# Reading an Interface Edit by Edit: A Nanobody Against a Bacterial Lipoprotein

The target is a putative lipoprotein from Enterobacteriaceae; the sequence shown may be one domain of it.

Target sequence: MPFLQHSVVANQLTLLKYNAGLADPQIQAKGDTLYVTGEQVKYRDSREGIIRANRIVMNDLPDGIKTIRITGKSP

Starting nanobody, numbered sequentially along the chain shown rather than by an antibody scheme: EVQLVESGGGLVQAGGSLRLSCAASGSIGDVLVSGWYRQAPGKQRVVVASIDIFGKTKYSNSVKGRFTISRDNAKNTVYLQMNSLKPEDTAVYYCWLLIEDGPSYWGQGTQVTVSS

Predicted complex (target, then binder):
Amino acid sequence: MPFLQHSVVANQLTLLKYNAGLADPQIQAKGDTLYVTGEQVKYRDSREGIIRANRIVMNDLPDGIKTIRITGKSP
Amino acid sequence: EVQLVESGGGLVQAGGSLRLSCAASGSIGDVLVSGWYRQAPGKQRVVVASIDIFGKTKYSNSVKGRFTISRDNAKNTVYLQMNSLKPEDTAVYYCWLLIEDGPSYWGQGTQVTVSS
């Protein structure tokens, strides 16, 4: 299983939690796709969290990633 | 299935201006956020500007006050007006977007070169 384990990913997970409002956030690289998952617990409109999550990972995207998929809806 | 085409890049002297355009193919529904990132040789990519579905814009500190992002929803096109260009702005500029309920997409890039 490929995954990102560096200070970059730790910082992204912190931002996903506190800025994007994702509980239990995870970032996984599979092939050329970066998957960001978590449960939206901060924003009533989950689109706000998805937009923030995209911005967070776009700022520090690993080489070779061609697609980002974000799951961050309310329970 | 979504194709993004950047245009407007080129060679310009320091202090000059360029306007980049990014047109999305076909009808793709609502764009949650779109923007521009750039990558210079040997450097990591840096997101320079974005605009979201709520109209909120964000800029990197290095371009604030000089670059302006805007969007024409009727044309599925996003623009980056780049003023007061510096040699440090030299990079390949890529547009990107995220559609509702879909993945993100980005284009092939357009070269911007700022000579002193």

Every structure here is a computed model, and every effect on binding is a computed interface score, not a laboratory result.

## Round 1: V33P

Val33 sits in CDR1 of the binder, where its side chain lies against the target's Ile51, a helix residue. The edit replaces it with proline.

V33P / the target: strongly unfavorable, by prediction. The working design remains the starting sequence.

The model no longer places the binder on the target with any certainty, so there are no new contacts to interpret. Proline's rigid ring restricts the backbone, which probably disturbs the loop.

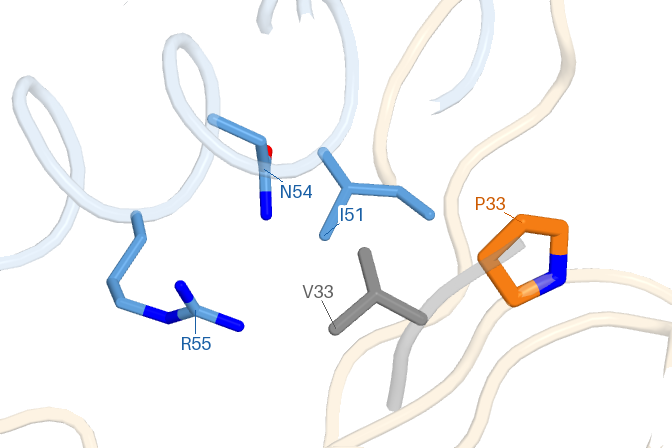
Close-up of V33P, with the old side chain in gray, the new one in orange and the target's Ile51, Asn54 and Arg55 in blue. The close-ups each come from a single predicted structure, whose polar contacts are dashed; a bond that most other predictions lack is treated as absent in the text.

## Round 2: S50L and D101Y

Two binder residues change together. Ser50, in CDR2, hydrogen-bonds to the target's Arg55. Asp101, in CDR3, forms a salt bridge with the target's Lys73.

Now, when it comes to S50L plus D101Y, predicted binding to the target gets worse. Neither edit is kept.

Leu50 has no lasting contact with the target, and Tyr101 offers only a backbone hydrogen bond to Arg69. Binder Trp106 gains a hydrogen bond to the backbone of Lys66, but Leu32, Arg45 and Val47 lose contacts with Ile51, Leu61 and Met58. A likely reason is that two polar partners for basic target residues disappear at once, though the pair can't show which loss matters more.

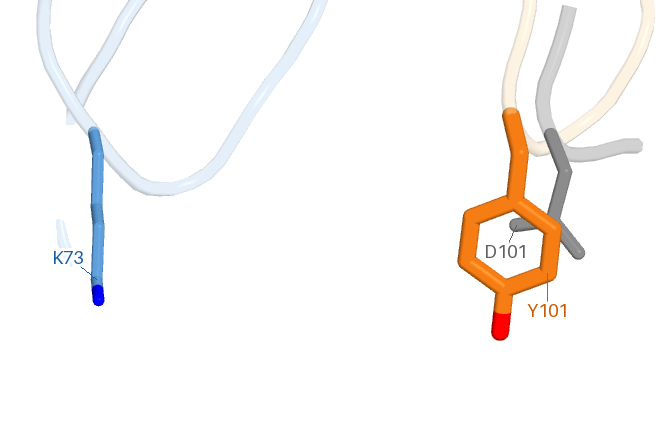
Close-up of D101Y beside the target's Lys73.

## Round 3: W96L

Trp96, in CDR3, rests against the target's Met58. Leucine is also hydrophobic, but smaller and not aromatic.

Once W96L is in the sequence, predicted affinity is about unchanged. The edit is not carried forward.

Leu96 still reaches Met58, although Leu32, Arg45 and Val47 again lose contacts with Ile51, Leu61 and Met58. Perhaps a greasy side chain of either size is enough for Met58.

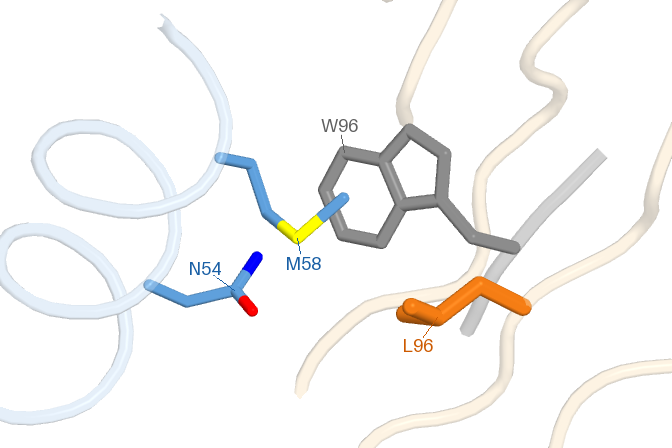
Close-up of W96L, with the target's Asn54 and Met58.

## Round 4: G55D

Gly55 lies in CDR2 and has no steady contact with the target. The edit gives this position a negatively charged side chain.

Consequence of G55D: strengthened binding, by prediction. The edit joins the working design.

Asp55 itself makes no steady contact either. Nearby, the backbone of binder Lys56 now hydrogen-bonds to Arg55 of the target, and Trp96 hydrogen-bonds to Asn54. The contacts don't directly explain the gain; a negative charge facing a helix that carries several arginines may help from a distance.

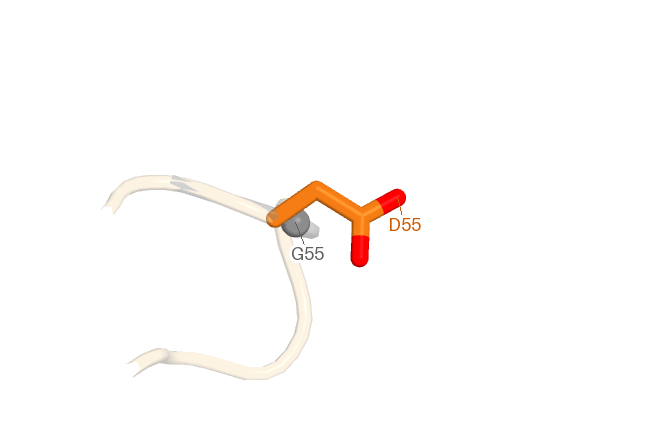
Close-up of G55D; no target residue is close enough to be drawn.

## Round 5: F54I

Phe54, next door in CDR2, covers the target's Arg47 and Ile51. Isoleucine is hydrophobic too, but smaller and without the aromatic ring.

After F54I, the binder shows a large predicted loss in affinity relative to the working design, which keeps Phe54.

Ile54 has no steady contact with the target. Elsewhere, Asp52 loses both its contact with Ile51 and its salt bridge with Arg55, and Val33 loses Asn54. New contacts from Leu98 to Ile50 and from Trp106 to Met58 don't make up for this. The smaller side chain probably can't cover the surface that phenylalanine does.

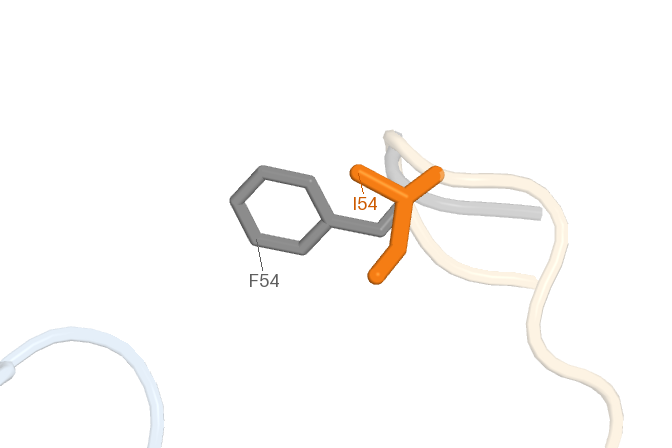
Close-up of F54I, with the old binder laid onto the new pose; no target residue is close enough to be drawn.

## Round 6: L32A

Leu32, in CDR1, touches the same two target residues as Phe54: Arg47 and Ile51. Alanine keeps the nonpolar character but removes most of the side chain.

L32A / the target: strongly unfavorable, by prediction. Leu32 stays.

Ala32 still meets Ile51 but no longer reaches Arg47. Binder Glu100 picks up a salt bridge with Arg47, while Arg45 loses Leu61 and the Lys56 backbone loses its hydrogen bond to Arg55. The likely cause is lost hydrophobic bulk, which the new salt bridge doesn't repay.

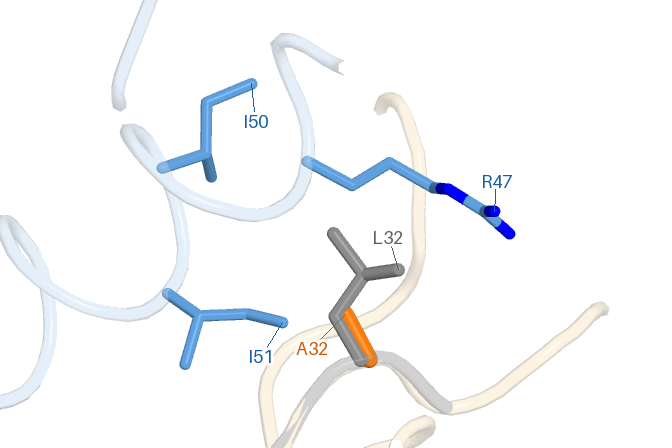
Close-up of L32A, with the target's Arg47, Ile50 and Ile51.

## Round 7: D52Q

Asp52, in CDR2, contacts the target's Ile51 and Arg55 and forms a salt bridge with Arg55. Glutamine is polar but uncharged.

Now, when it comes to D52Q, predicted binding to the target gets worse. The working design keeps Asp52.

Gln52 still touches Ile51, but the salt bridge is gone. Ser50 also loses its hydrogen bond to Arg55, Phe54 loses Ile51 and Val33 loses Asn54, while Leu98 gains Ile50 and Ile51. The simplest reading is that Arg55 wants a negative partner, and a neutral side chain can't provide one.

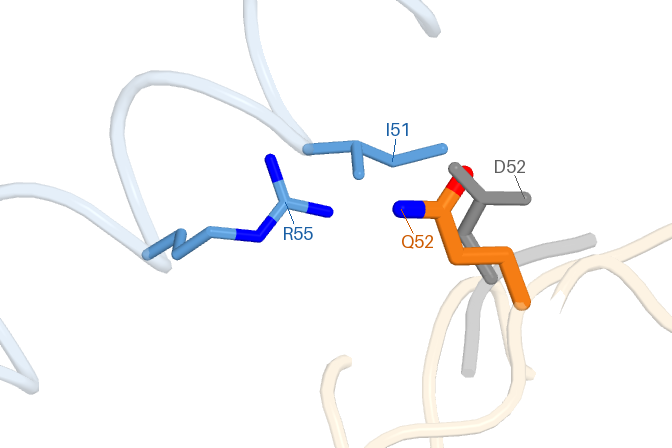
Close-up of D52Q, with the target's Ile51 and Arg55.

## Round 8: F54L

Position 54 comes up again. Phe54 still covers the target's Arg47 and Ile51, and this time the replacement is leucine.

Once F54L is in the sequence, predicted affinity is lower. The edit is left out.

Like isoleucine, Leu54 has no steady contact with the target. New backbone hydrogen bonds, from Val47 to Asn59 and from Ser104 to Thr67, don't rescue the design, and the one from Lys56 to Arg55 is lost. Again, a smaller, nonaromatic side chain seems unable to fill phenylalanine's place.

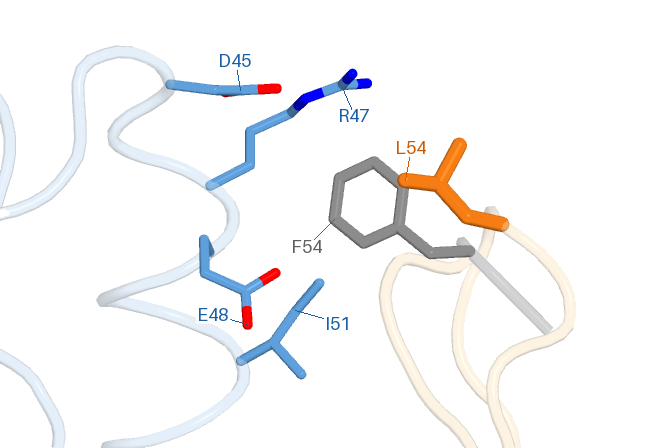
Close-up of F54L, with the target's Asp45, Arg47, Glu48 and Ile51.

## Round 9: S104A

Ser104 sits in CDR3 alongside a strand of the target. It hydrogen-bonds to Asn54, pairs backbone to backbone with Ile68, and also lies against Ile68. Alanine removes the hydroxyl group.

Consequence of S104A: strengthened binding, by prediction. The working design now carries G55D and S104A.

Ala104 keeps both the backbone pairing and the contact with Ile68, and its backbone gains a hydrogen bond to Thr67. The bond to Asn54 goes, as does Pro103's contact with Thr67. A small nonpolar side chain may simply suit Ile68 better than a hydroxyl does.

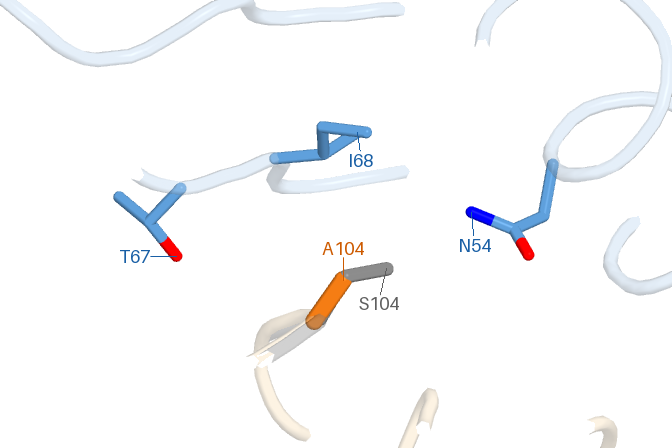
Close-up of S104A, with the target's Asn54, Thr67 and Ile68.

## Round 10: D52P and F54M

Both edits fall in CDR2. Asp52 contacts Ile51 and Arg55 of the target, with a salt bridge to the latter; Phe54 covers Arg47 and Ile51.

After D52P and F54M, the binder shows a large predicted loss in affinity relative to the working design, which takes neither edit.

Pro52 only grazes Ile51. Met54 does hold on to Arg47 and reaches Glu48, but it leaves Ile51. Ser50's hydrogen bond to Arg55 is lost too. Proline can't replace the lost charge, which probably contributes, but the pair doesn't separate the two effects.

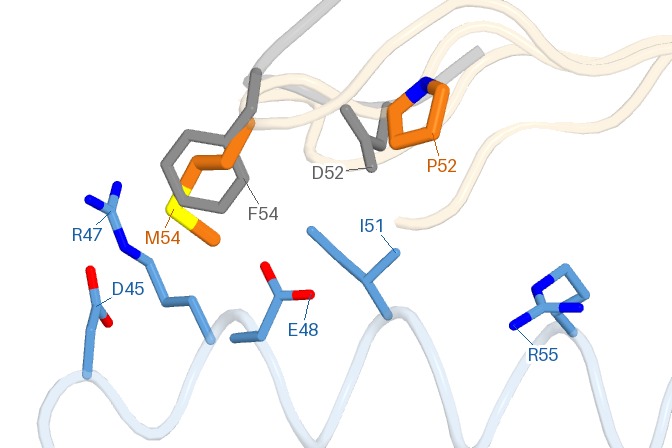
Close-up of F54M and D52P, with the target's Asp45, Arg47, Glu48, Ile51 and Arg55.

## Round 11: D30E

Asp30, in CDR1, has no steady contact with the target. Glutamate keeps the negative charge on a longer side chain.

D30E / the target: essentially no effect, by prediction. The working design is unchanged.

Glu30 makes only marginal contact with Arg47, and Leu32 loses Ile50. With the charge preserved and so little contact gained, a flat result is unsurprising.

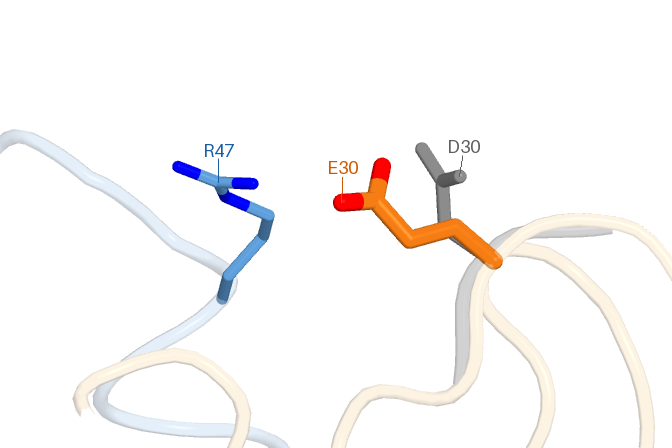
Close-up of D30E beside the target's Arg47.

## Round 12: V33I and G102N

Val33 in CDR1 now lies against the target's Asn54. Gly102, in CDR3, has just a slight contact with Arg69.

Now, when it comes to V33I plus G102N, predicted binding to the target stays about where it was. Neither edit is adopted.

Ile33 spreads over Ile51, Asn54 and Arg55, while Asn102 makes slight contact with Ile68 instead of Arg69. The wider contact at position 33 brings no predicted gain, and the contacts don't say why.

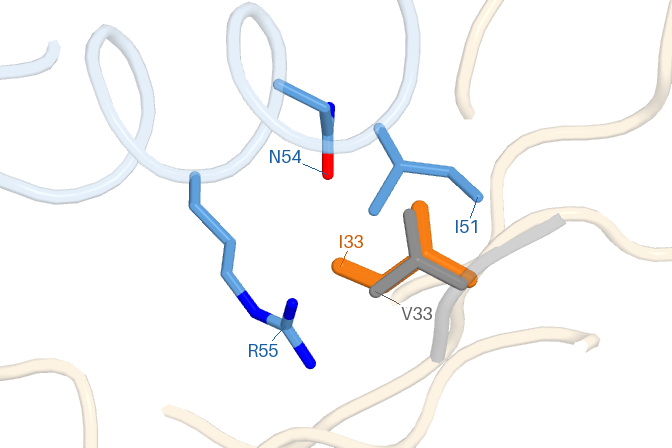
Close-up of V33I, with the target's Ile51, Asn54 and Arg55.

## Round 13: K58R

Lys58, in CDR2, lies against the target's Arg55, even though both are positively charged. Arginine keeps the charge and adds bulk.

Once K58R is in the sequence, predicted affinity is lower. Lys58 stays.

Arg58 still touches Arg55, now with the like charges close together. Ser50 loses its hydrogen bond to Arg55, and Asp52 loses its salt bridge there. The bulkier positive side chain may be crowding the target arginine that the others depend on.

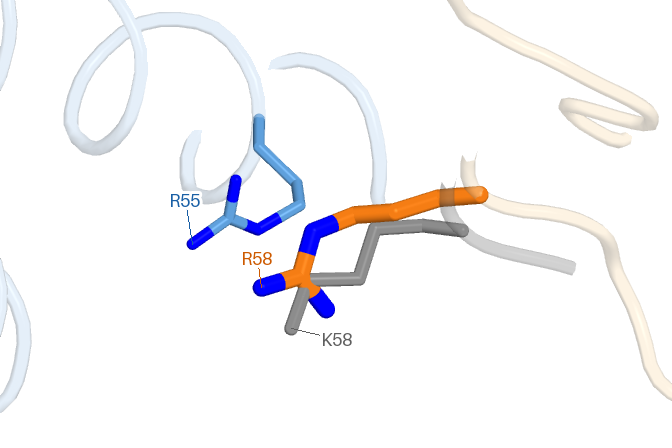
Close-up of K58R beside the target's Arg55.

## Round 14: P103E

Pro103, in CDR3, rests on the target's Arg69. Glutamate brings a negative charge to a positive neighbor.

Consequence of P103E: binding roughly preserved, by prediction. The edit is not kept.

Glu103 stays on Arg69 and adds a salt bridge. Leu98 gains Ile50, Gly102 pairs backbone to backbone with Ile70, and Val33 loses Asn54. On paper this looks like an improvement, and the contacts don't explain why the prediction stays flat.

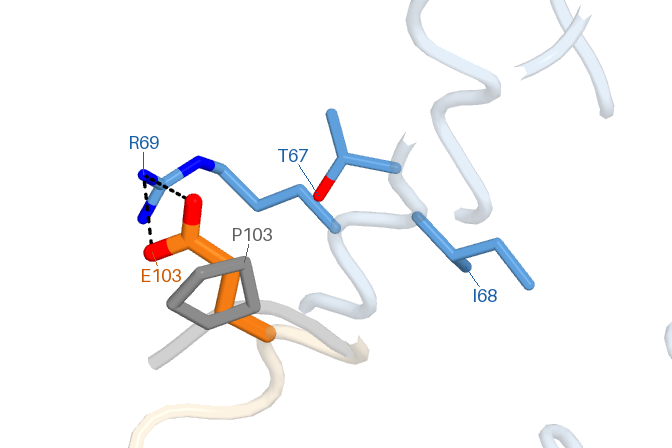
Close-up of P103E, with the target's Thr67, Ile68 and Arg69.

## Round 15: S50D and F54M

Ser50 hydrogen-bonds to the target's Arg55, and Phe54 covers Arg47 and Ile51. The edits put a negative charge at 50 and methionine at 54.

After S50D and F54M, the binder shows a large predicted loss in affinity relative to the working design, which stays as it was.

Asp50 does form a salt bridge with Arg55, but Met54 has no steady contact with the target. Val33 also loses Asn54. Losing the aromatic cover at 54 probably costs more than the new charge pair returns, though S50D is never seen alone.

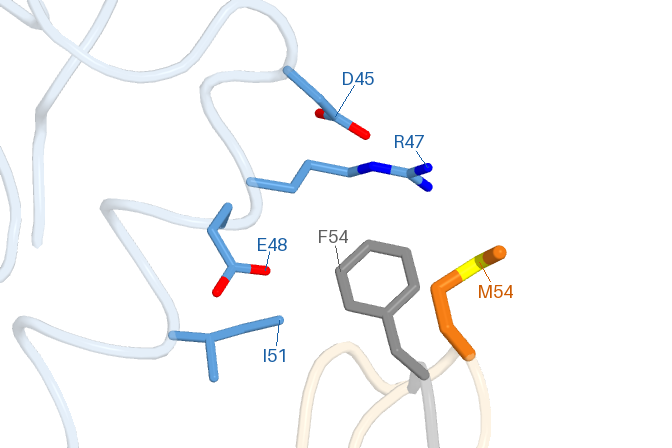
Close-up of F54M, with the target's Asp45, Arg47, Glu48 and Ile51.

## Round 16: V33L and P103V

Val33 lies against the target's Asn54, and Pro103 against Arg69. Both replacements are hydrophobic.

V33L with P103V / the target: favorable, by prediction. Both edits join G55D and S104A in the working design.

Leu33 now touches Ile51, Asn54 and Arg55, and Val103 remains on Arg69. Leu98 gains Ile50 and Ile51, and Gly102 pairs with the backbone of Ile70. Broader hydrophobic contact is a reasonable explanation, but the two edits can't be credited separately.

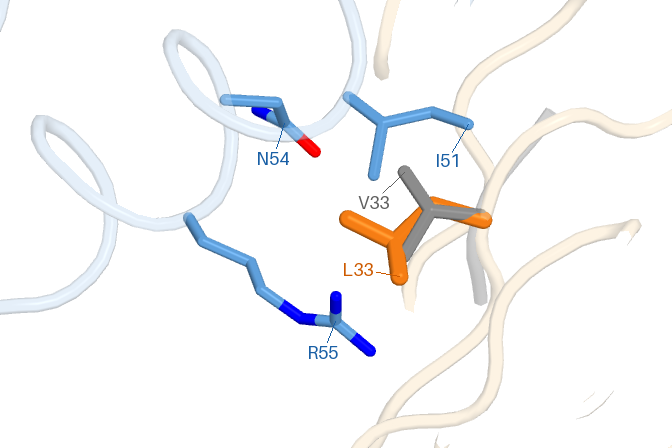
Close-up of V33L, with the target's Ile51, Asn54 and Arg55.

## Round 17: D30E

The same edit returns in a changed background. Asp30 still has no steady contact with the target.

Now, when it comes to D30E, predicted binding to the target again stays about where it was. Asp30 is retained.

This time Glu30 forms a salt bridge with Arg47. Perhaps a charge pair at the rim of the interface adds little.

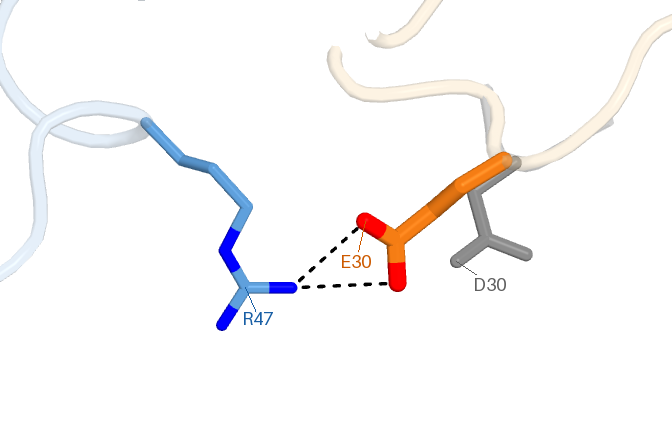
Close-up of D30E in the updated working design, beside the target's Arg47.

## Round 18: K56D and K58R

Lys56, in CDR2, sits near the like-charged Arg52 of the target, and its backbone hydrogen-bonds to Arg55. Lys58 lies against Arg55.

Once K56D and K58R are in the sequence, predicted affinity is about unchanged. Neither is kept.

Asp56 retains the backbone bond and adds a salt bridge with Arg55, while Arg58 stays against Arg55 with its like charge close by. The new attraction may offset the cost that K58R showed alone.

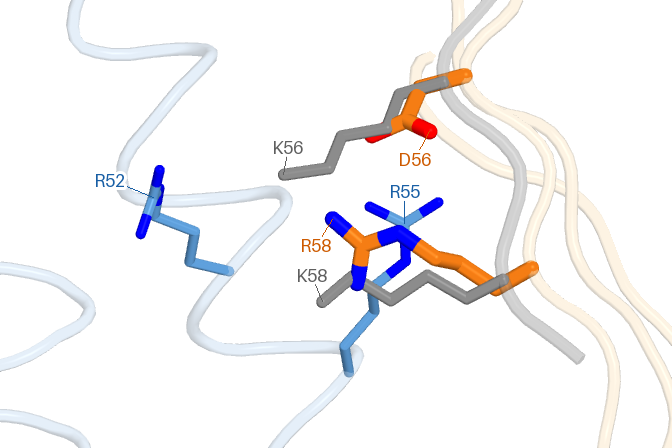
Close-up of K56D and K58R, with the target's Arg52 and Arg55.

## The finished design

The best design carries V33L, G55D, P103V and S104A, and is predicted to bind far better than the starting nanobody.

Final sequence: EVQLVESGGGLVQAGGSLRLSCAASGSIGDVLLSGWYRQAPGKQRVVVASIDIFDKTKYSNSVKGRFTISRDNAKNTVYLQMNSLKPEDTAVYYCWLLIEDGVAYWGQGTQVTVSS

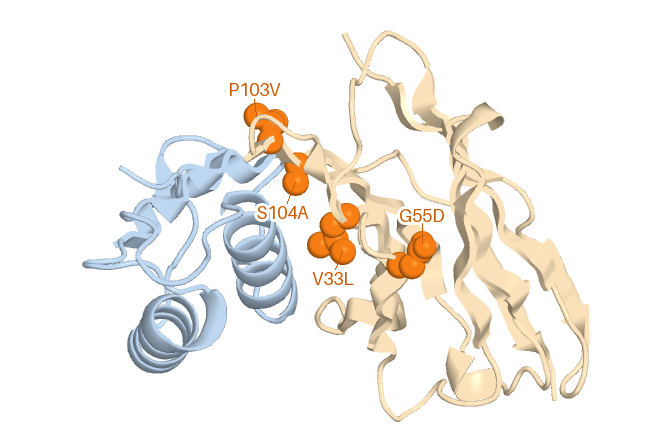
The whole final complex, with the target in pale blue, the binder in pale orange and the side chains that differ from the start as orange spheres.

## What this target wants from a binder

The predictions favor hydrophobic cover over the helix around Arg47 and Ile51. Position 54 wants phenylalanine: isoleucine and leucine both lose ground, and methionine appears only in pairs that do badly. Position 32 needs more bulk than alanine. Position 33 should avoid proline; leucine belongs to a favorable pair, and isoleucine to a neutral one.

Arg55 is the polar center. Asp52 serves it best with its negative charge, and Ser50 contributes a hydrogen bond, though position 50 was only ever changed alongside another residue. Extra positive bulk at 58 is best avoided, unless perhaps a negative charge at 56 balances it.

Along the target's strand, a small nonpolar residue at 104 is favored beside Ile68, with the backbone pairing intact. Position 103 tolerates glutamate and accepts valine as part of a favorable pair. Position 96 appears content with either tryptophan or leucine against Met58.

The framework residues Tyr37, Arg45, Val47 and Trp106 also line the modelled interface, but none was varied, so their importance remains untested. Two cautions close the lesson: a new salt bridge is no guarantee of a predicted gain, as positions 30 and 103 show, and G55D helps without any direct contact to explain it.